# Replacements in a nanobody against human Protocadherin Fat 4

The target was a cadherin domain of human Protocadherin Fat 4.

Target sequence: PTDMLDLTVEENIGDGSKIMQLTAMDADEGANALVTYTIISGADDSFRIDPESGDLIATRRLDRERRSKYSLLVRADDGLQSSDMRINITVSDVNDHTPKF

Starting nanobody, numbered sequentially along its chain: DVQLVESGGGLVQPGGSLRLSCAASGRTISDDAMGWFRQAPGKEREFVVAIFRRGTTVDAVSLEGRFTISRDNAKNTVYLQINSLRPEDTAVYYCASDDSSSGSTSTDYDNYDYWGQGTLVTVSS

Modelled complex:
């Protein structure tokens, strides 16, 4: 099964905002330094990933009224193997009130 | 039964490096997502970095790659390497485990099942 990350991002983050950085690592191998990242699906022209650094970046201002949820499939490929990760993004209002007990 | 015990904290100088350890007992962590969080005085606990069972890591971009998580499954232990330490890195650092076999985890601390007691890192100013 594909690894999944659930992530909440506040609306109104601007075009070009960095959301987080992914790194596919092979802890026991010292030879392969080059990993290429791509978003395989789900970006809806709202996200990109830097193919070298793994930085996930918004490519438009996020707006909960336009779209509140995204499910990105991201692939890391080192030339020998590839692995996929699903990132589920929920766009939230700023200053949400949550009751606590 | 399940215990996560952090160690390696202490007083360090700016620009220095520190390696934190989180030893797990009571369960095997090789199939868990493991994360590090931190809590500075007066602030909410915040996500630092996580490692998934297949080795992919996710880290907060604001930390500029200075924080690296690794896992040694033979020792049932995760590590946090912190480089180029700054005074704003002063915090209690917590290790956390999400034992969901679905492979889903979160940067929200509320979604982790097991927590350590924390280890204090103080960076002199």
């Amino acid at each position: 099964p594909t690894d999944m990350l659930d992530l909440t991002v506040e609306e109104n983050i601007g075009d070009g905002s960095k959301i987080m950085q992914l790194t596919a690592m092979d802890a026991d191998e010292g030879a392969n330094a080059l990993v290429t990242y791509t978003i395989i699906s789900g970006a809806d022209d709202s996200f990109r990933i830097d193919p070298e650094s793994g930085d996930l970046i918004a490519t438009r201002r996020l707006d909960r009224e336009r779209r509140s949820k995204y499910s990105l499939l991201v692939r890391a490929d080192d030339g020998l193997q590839s692995s996929d990760m699903r990132i589920n993004i929920t766009v939230s209002d700023v200053n949400d009130h949550t009751p606590k007990f | 039964d399940v215990q996560l015990v952090e160690s390696g904290g202490g007083l360090v100088q700016p620009g220095g490096s520190l390696r934190l350890s989180c030893a797990a007992s009571g369960r095997t962590i090789s199939d868990d997502a493991m994360g590090w969080f931190r809590q500075a005085p007066g602030k909410e606990r915040e996500f630092v970095v996580a490692i998934f069972r297949r080795g992919t890591t996710v880290d907060a971009v604001s930390l500029e790659g200075r924080f690296t998580i690794s896992r040694d499954n033979a020792k049932n232990t995760v590590y946090l390497q912190i480089n180029s330490l700054r005074p704003e890195d002063t915090a209690v650092y917590y290790c956390a485990s999400d034992d969901s076999s679905s492979g889903s985890t979160s940067t929200d601390y509320d979604n982790y099942d097991y927590w350590g007691q924390g280890t204090l890192v103080t960076v002199s100013s």

All structures and binding outcomes here were computed by a model, not measured.

## T105→V

When T105→V was introduced into the starting design, the first reference, predicted binding improved. In CDR3, valine kept threonine's backbone hydrogen bonds to target M4 and D6 and added packing against target L5. Exchanging a hydroxyl for a methyl probably suited that leucine. Binder S104 lost its bond to target D6, but binder T107 gained contacts with target D6 and L7, and binder T56 with target A24. This mutant became the reference.

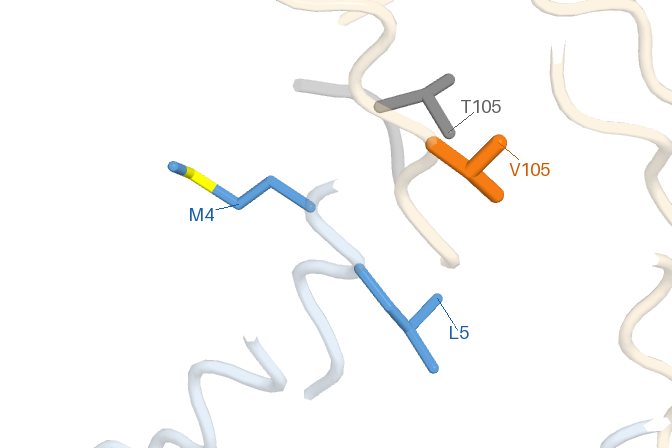
T105→V beside target M4 and L5, with the old side chain gray, the new one orange and target residues blue. Here and below, any dashes link polar atoms that lie close in one sampled model; the text counts only contacts that most of the models share.

## V58→T

In brief, the prediction for V58→T was far worse. V58, in CDR2, had rested against target L5, M20 and L22, whereas the mutant could not be placed reliably. Threonine is about valine's size, so the likely problem was a hydroxyl facing nonpolar neighbours.

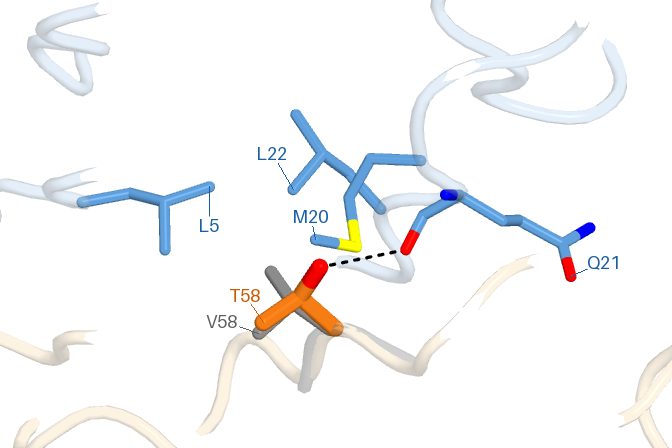
V58→T with target L5, M20, Q21 and L22.

## F52→Y

Edited by F52→Y, the binder was predicted to bind far less strongly. The CDR2 phenylalanine had lain against target D3, M4, L5 and M85. Tyrosine gave no dependable pose, perhaps because that site had no room for its hydroxyl.

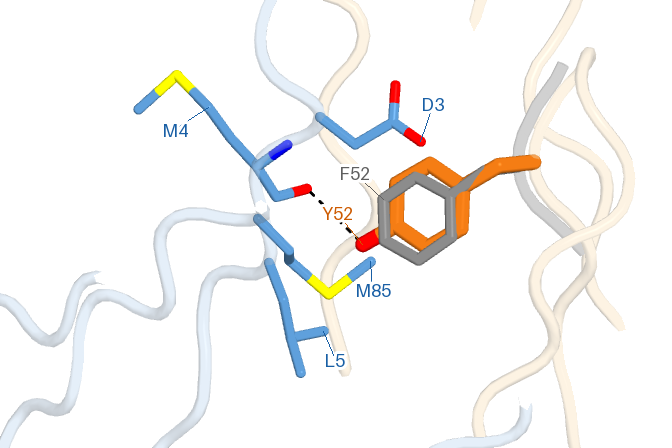
F52→Y with target D3, M4, L5 and M85.

## V58→I

The V58→I mutant was assessed, and its computed binding was weaker than the reference's. Isoleucine still touched target L5, M20 and L22, but binder T107 lost a hydrogen bond to the backbone of target T8. The extra carbon may have nudged the binder out of its fit.

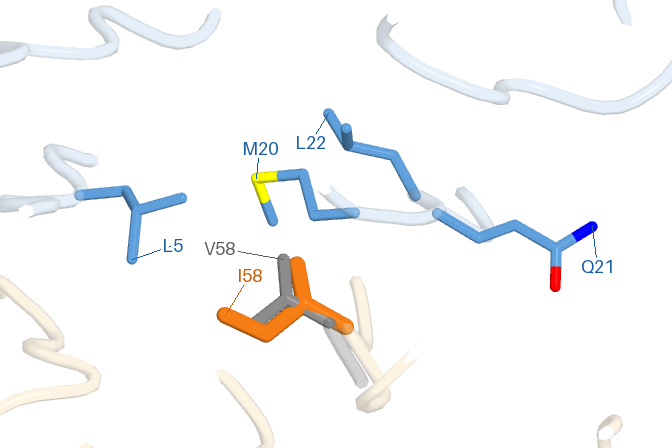
V58→I beside target L5, M20, Q21 and L22.

## R54→N/V58→F

R54→N/V58→F greatly weakened predicted affinity and left the pose uncertain. In CDR2, R54 had only grazed target P1, D3 and M25, while V58 had occupied the nonpolar patch. Crowding by phenylalanine was plausible, although neither replacement was tried alone.

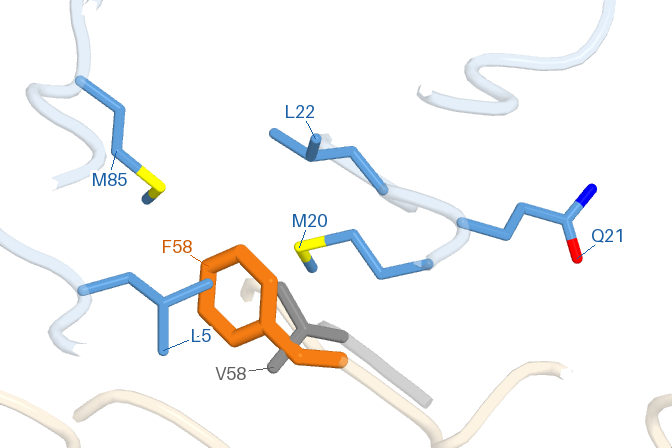
V58→F with target L5, M20, Q21, L22 and M85.

## V105→R

V105→R was evaluated, and the prediction was strongly unfavorable. Valine had paired its backbone with target M4 and D6 and leaned on target L5; with arginine, no reliable complex emerged. A long, charged side chain probably fitted poorly beside that leucine.

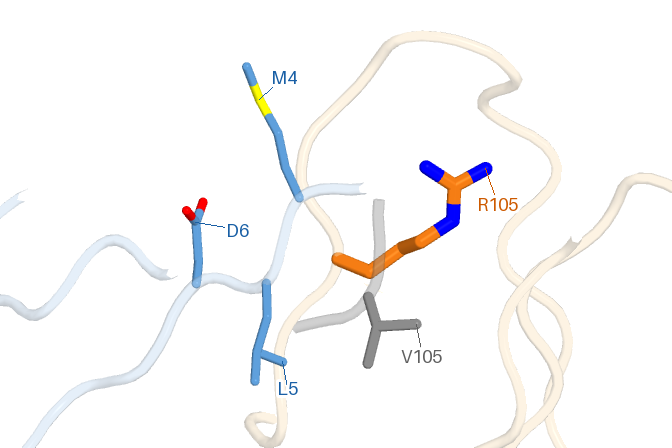
V105→R with target M4, L5 and D6.

## F52→I

When F52→I entered the reference, modelled binding weakened. The pose was too uncertain to show what became of the contacts with target D3, M4, L5 and M85. Isoleucine is nonpolar too, which suggested that the flat ring's shape mattered.

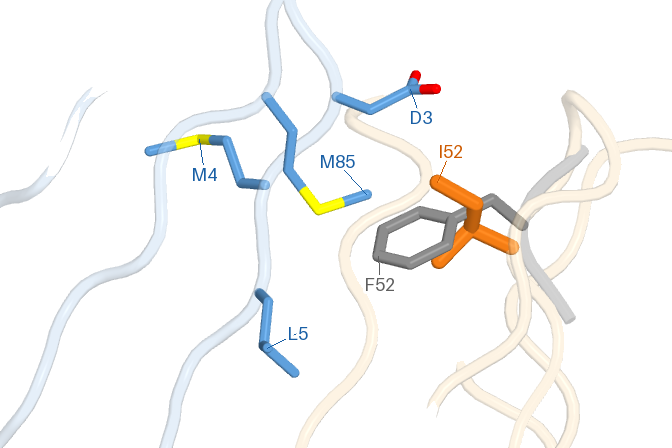
F52→I beside target D3, M4, L5 and M85.

## G55→L/S106→N

Summed up, G55→L/S106→N was predicted to be much worse. G55 in CDR2 had brushed target T23 and M25, and S106 in CDR3 had hydrogen-bonded to the backbone of target D6. Without a trustworthy pose, the loss could not be traced to either replacement.

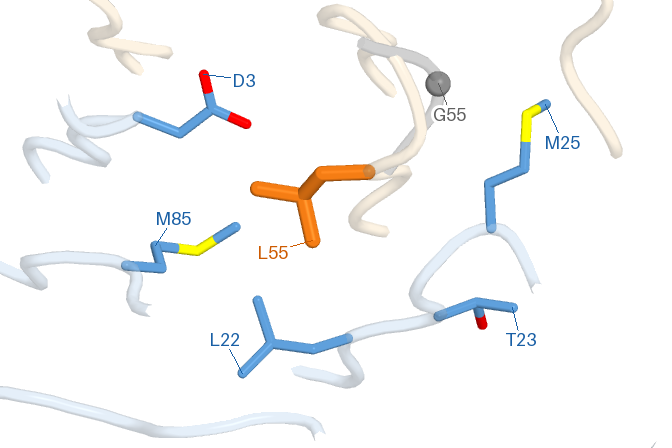
G55→L laid onto the earlier design's pose, with target D3, L22, T23, M25 and M85.

## R54→Y

With R54→Y, the binder was expected to bind about as strongly. Arginine had skimmed target P1, D3 and M25, and tyrosine skimmed only M25. Neither side chain seemed to contribute much, and the reference kept R54.

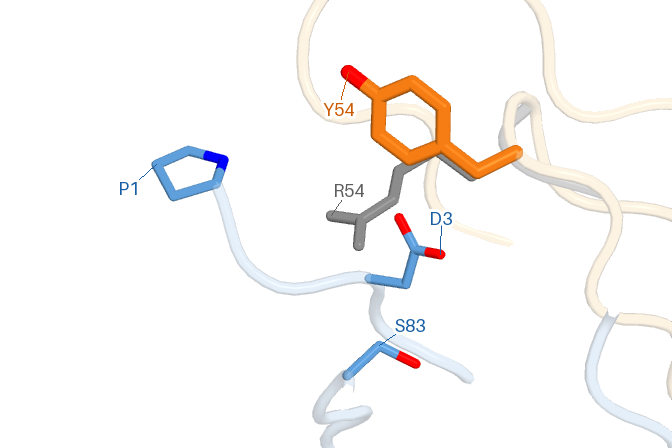
R54→Y with target P1, D3 and S83.

## V58→Y

For the V58→Y mutant, computed binding fell far below the reference's, and no convincing pose was found. Tyrosine brought both bulk and a hydroxyl to valine's place against target L5, M20 and L22, probably combining the drawbacks of isoleucine and threonine.

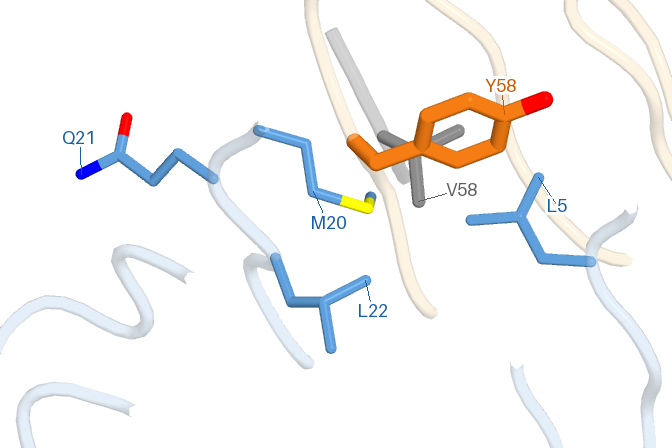
V58→Y with target L5, M20, Q21 and L22.

## F52→I/T56→N

F52→I/T56→N sharply reduced predicted affinity, leaving the binder's placement unresolved. Both original CDR2 residues had touched target M85, and T56 also met target A24. F52→I alone had cost less, so the more polar asparagine probably added to the damage.

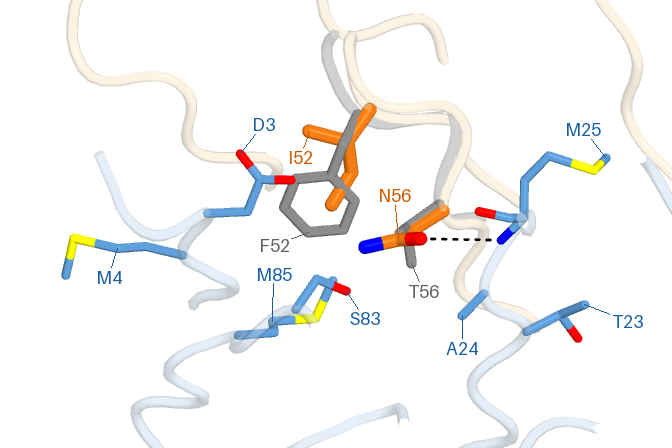
F52→I/T56→N with target D3, M4, T23, A24, M25, S83 and M85.

## G55→I/D59→S

The computed verdict on G55→I/D59→S was neutral, but the pose was different. Binder position 55 left target T23 and M25 to pair with the backbone of target E10 and touch target I13. Binder position 59 switched its backbone partner from target Q21 to D6. Similar outcomes can thus conceal different interfaces. Neither replacement was kept.

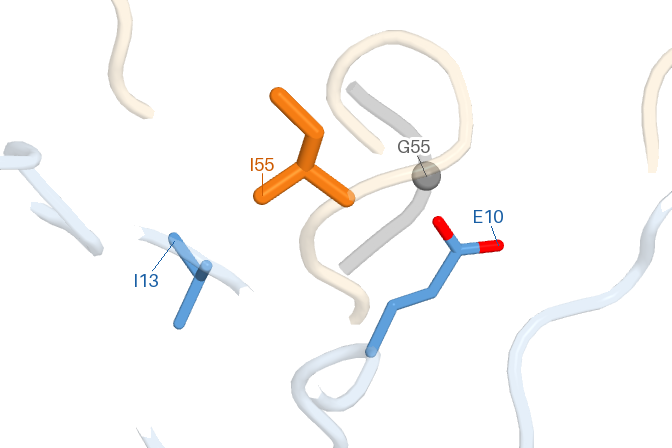
G55→I with target E10 and I13, the old binder laid onto the new pose.

## T56→Y/T107→N

Introducing T56→Y/T107→N left predicted binding essentially unchanged. Y56 retained target A24 and M85, reached target L22 and hydrogen-bonded to target S83. N107 reproduced threonine's contacts with target D6, L7 and T8. The added contacts brought no net gain, and the reference stood.

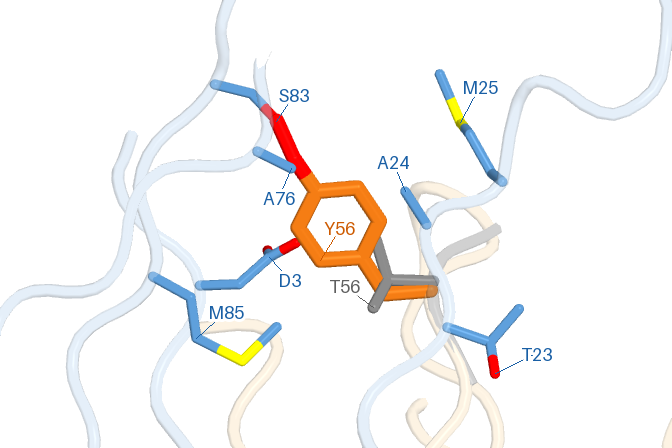
T56→Y among target residues including A24, S83 and M85.

## D59→N/Y109→F

In a word, the prediction for D59→N/Y109→F was neutral. N59 preserved the bond to target Q21, which ran between backbones and so needed no side-chain charge. In CDR3, F109 lost only tyrosine's glancing contact with target K100. The pair was not carried forward.

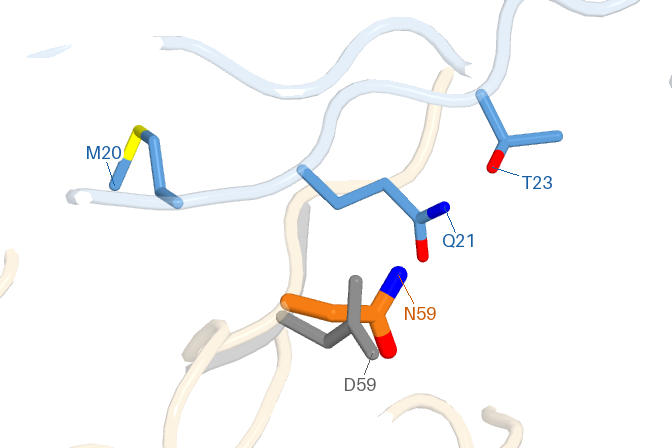
D59→N with target M20, Q21 and T23.

## V58→A/D110→R

Edited by V58→A/D110→R, the binder was predicted to bind far more strongly and became the reference. Alanine kept target M20 but gave up L5 and L22. D110, in CDR3, had made no steady contact, and R110 lay near target K100, a like charge. Binder G103 gained a backbone bond to target M4, while binder S106 lost its bond to target D6.

These contacts did not readily explain so large a gain. A smaller residue at 58 may have let the backbones settle together, but neither replacement could be credited alone.

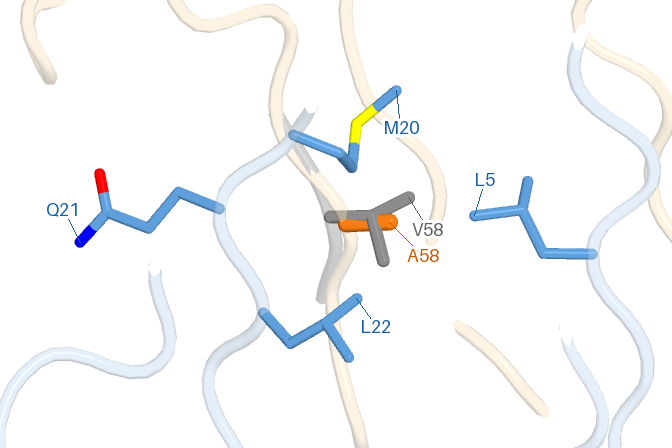
V58→A with target L5, M20, Q21 and L22.

## F52→N

The F52→N mutant's modelled binding was far weaker than the new reference's. Asparagine traded the ring's packing against target D3, M4, L5 and M85 for a hydrogen bond to D3. Binder R54 also gained contact with target D3, but binder G103 lost its bond to target M4. A polar contact apparently could not replace the buried ring.

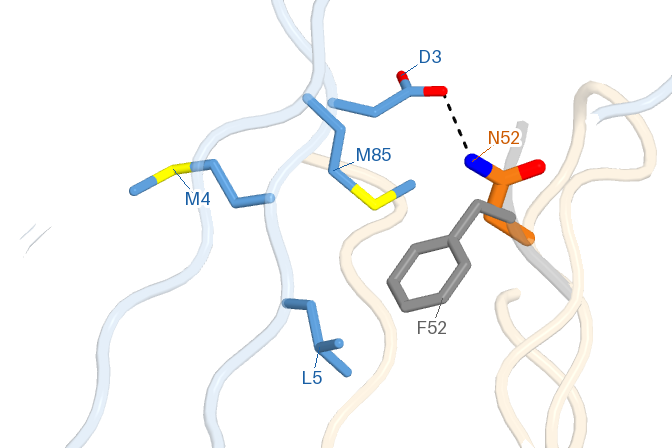
F52→N with target D3, M4, L5 and M85.

## Y109→N

Y109→N weakened predicted affinity. Neither residue touched the target steadily, yet binder T107 lost its bond to the backbone of target T8. The ring may have supported the shape of CDR3, consistent with phenylalanine being tolerated in an earlier pair.

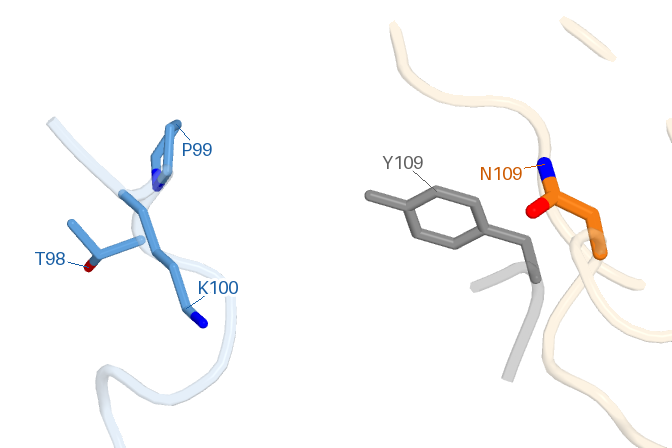
Y109→N with target T98, P99 and K100.

## G103→N

G103→N was evaluated, and the prediction was favorable. Asparagine kept this CDR3 position's backbone pairing with target M4 and added a hydrogen bond to the backbone of target T2. Its amide probably secured the end of the target chain as glycine could not. This mutant became the reference.

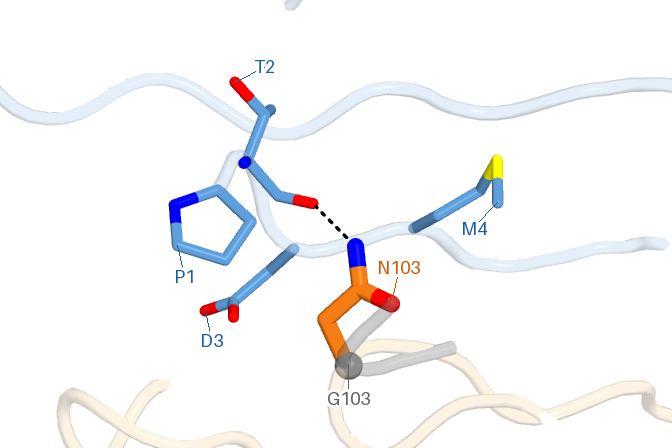
G103→N with target P1, T2, D3 and M4.

## A58→P

When A58→P was introduced, predicted binding weakened greatly. Proline lost alanine's contact with target M20, and the pose shifted. Binder A60 gained target T23 and binder V61 gained target L5 and L22, but binder F52 lost target L5 and binder T56 lost target A24 and M85. Proline's constrained backbone probably distorted the CDR2 strand.

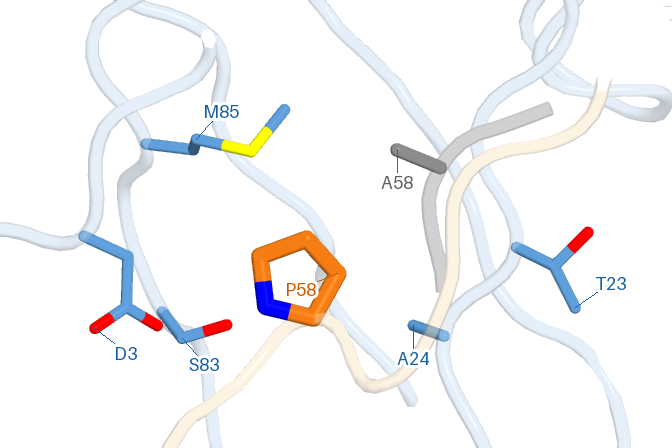
A58→P with target D3, T23, A24, S83 and M85, the old binder laid onto the new pose.

## V58→A/G103→N/T105→V/D110→R

The best design carried these four replacements and was predicted to bind far better than the start, with a confidently modelled interface.

Final sequence: DVQLVESGGGLVQPGGSLRLSCAASGRTISDDAMGWFRQAPGKEREFVVAIFRRGTTADAVSLEGRFTISRDNAKNTVYLQINSLRPEDTAVYYCASDDSSSNSVSTDYRNYDYWGQGTLVTVSS

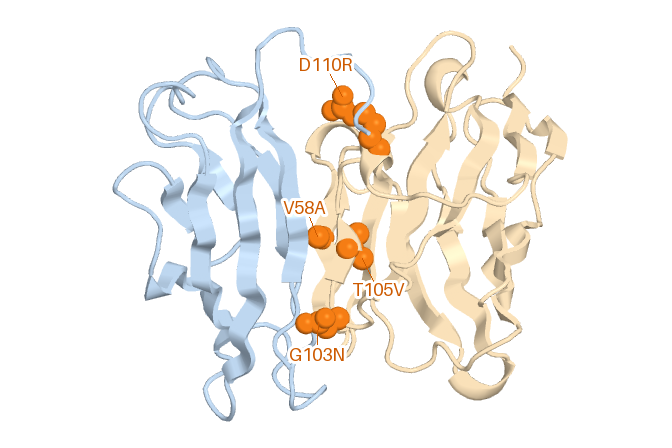
The whole final complex, with the target pale blue, the binder pale orange and side chains that differ from the start as orange spheres.

## What this target wanted from a binder

The predictions favored backbone pairing along two stretches of the target. Binder T57 and D59 paired with target T23 and Q21, while binder N103, V105 and T107 paired along target M4 and D6. Nonpolar packing accompanied this, with binder F52 against target L5 and M85, and binder F47, A58 and V61 around target M20.

In the binder, they favored phenylalanine at 52, valine at 105, asparagine at 103 and probably an aromatic ring at 109. Position 58 did best small and nonpolar, although alanine was seen only alongside R110. Positions 54, 59 and 107 tolerated some change. The replacements to avoid were tyrosine, isoleucine or asparagine at 52, arginine at 105, and proline, a polar residue or anything larger than valine at 58.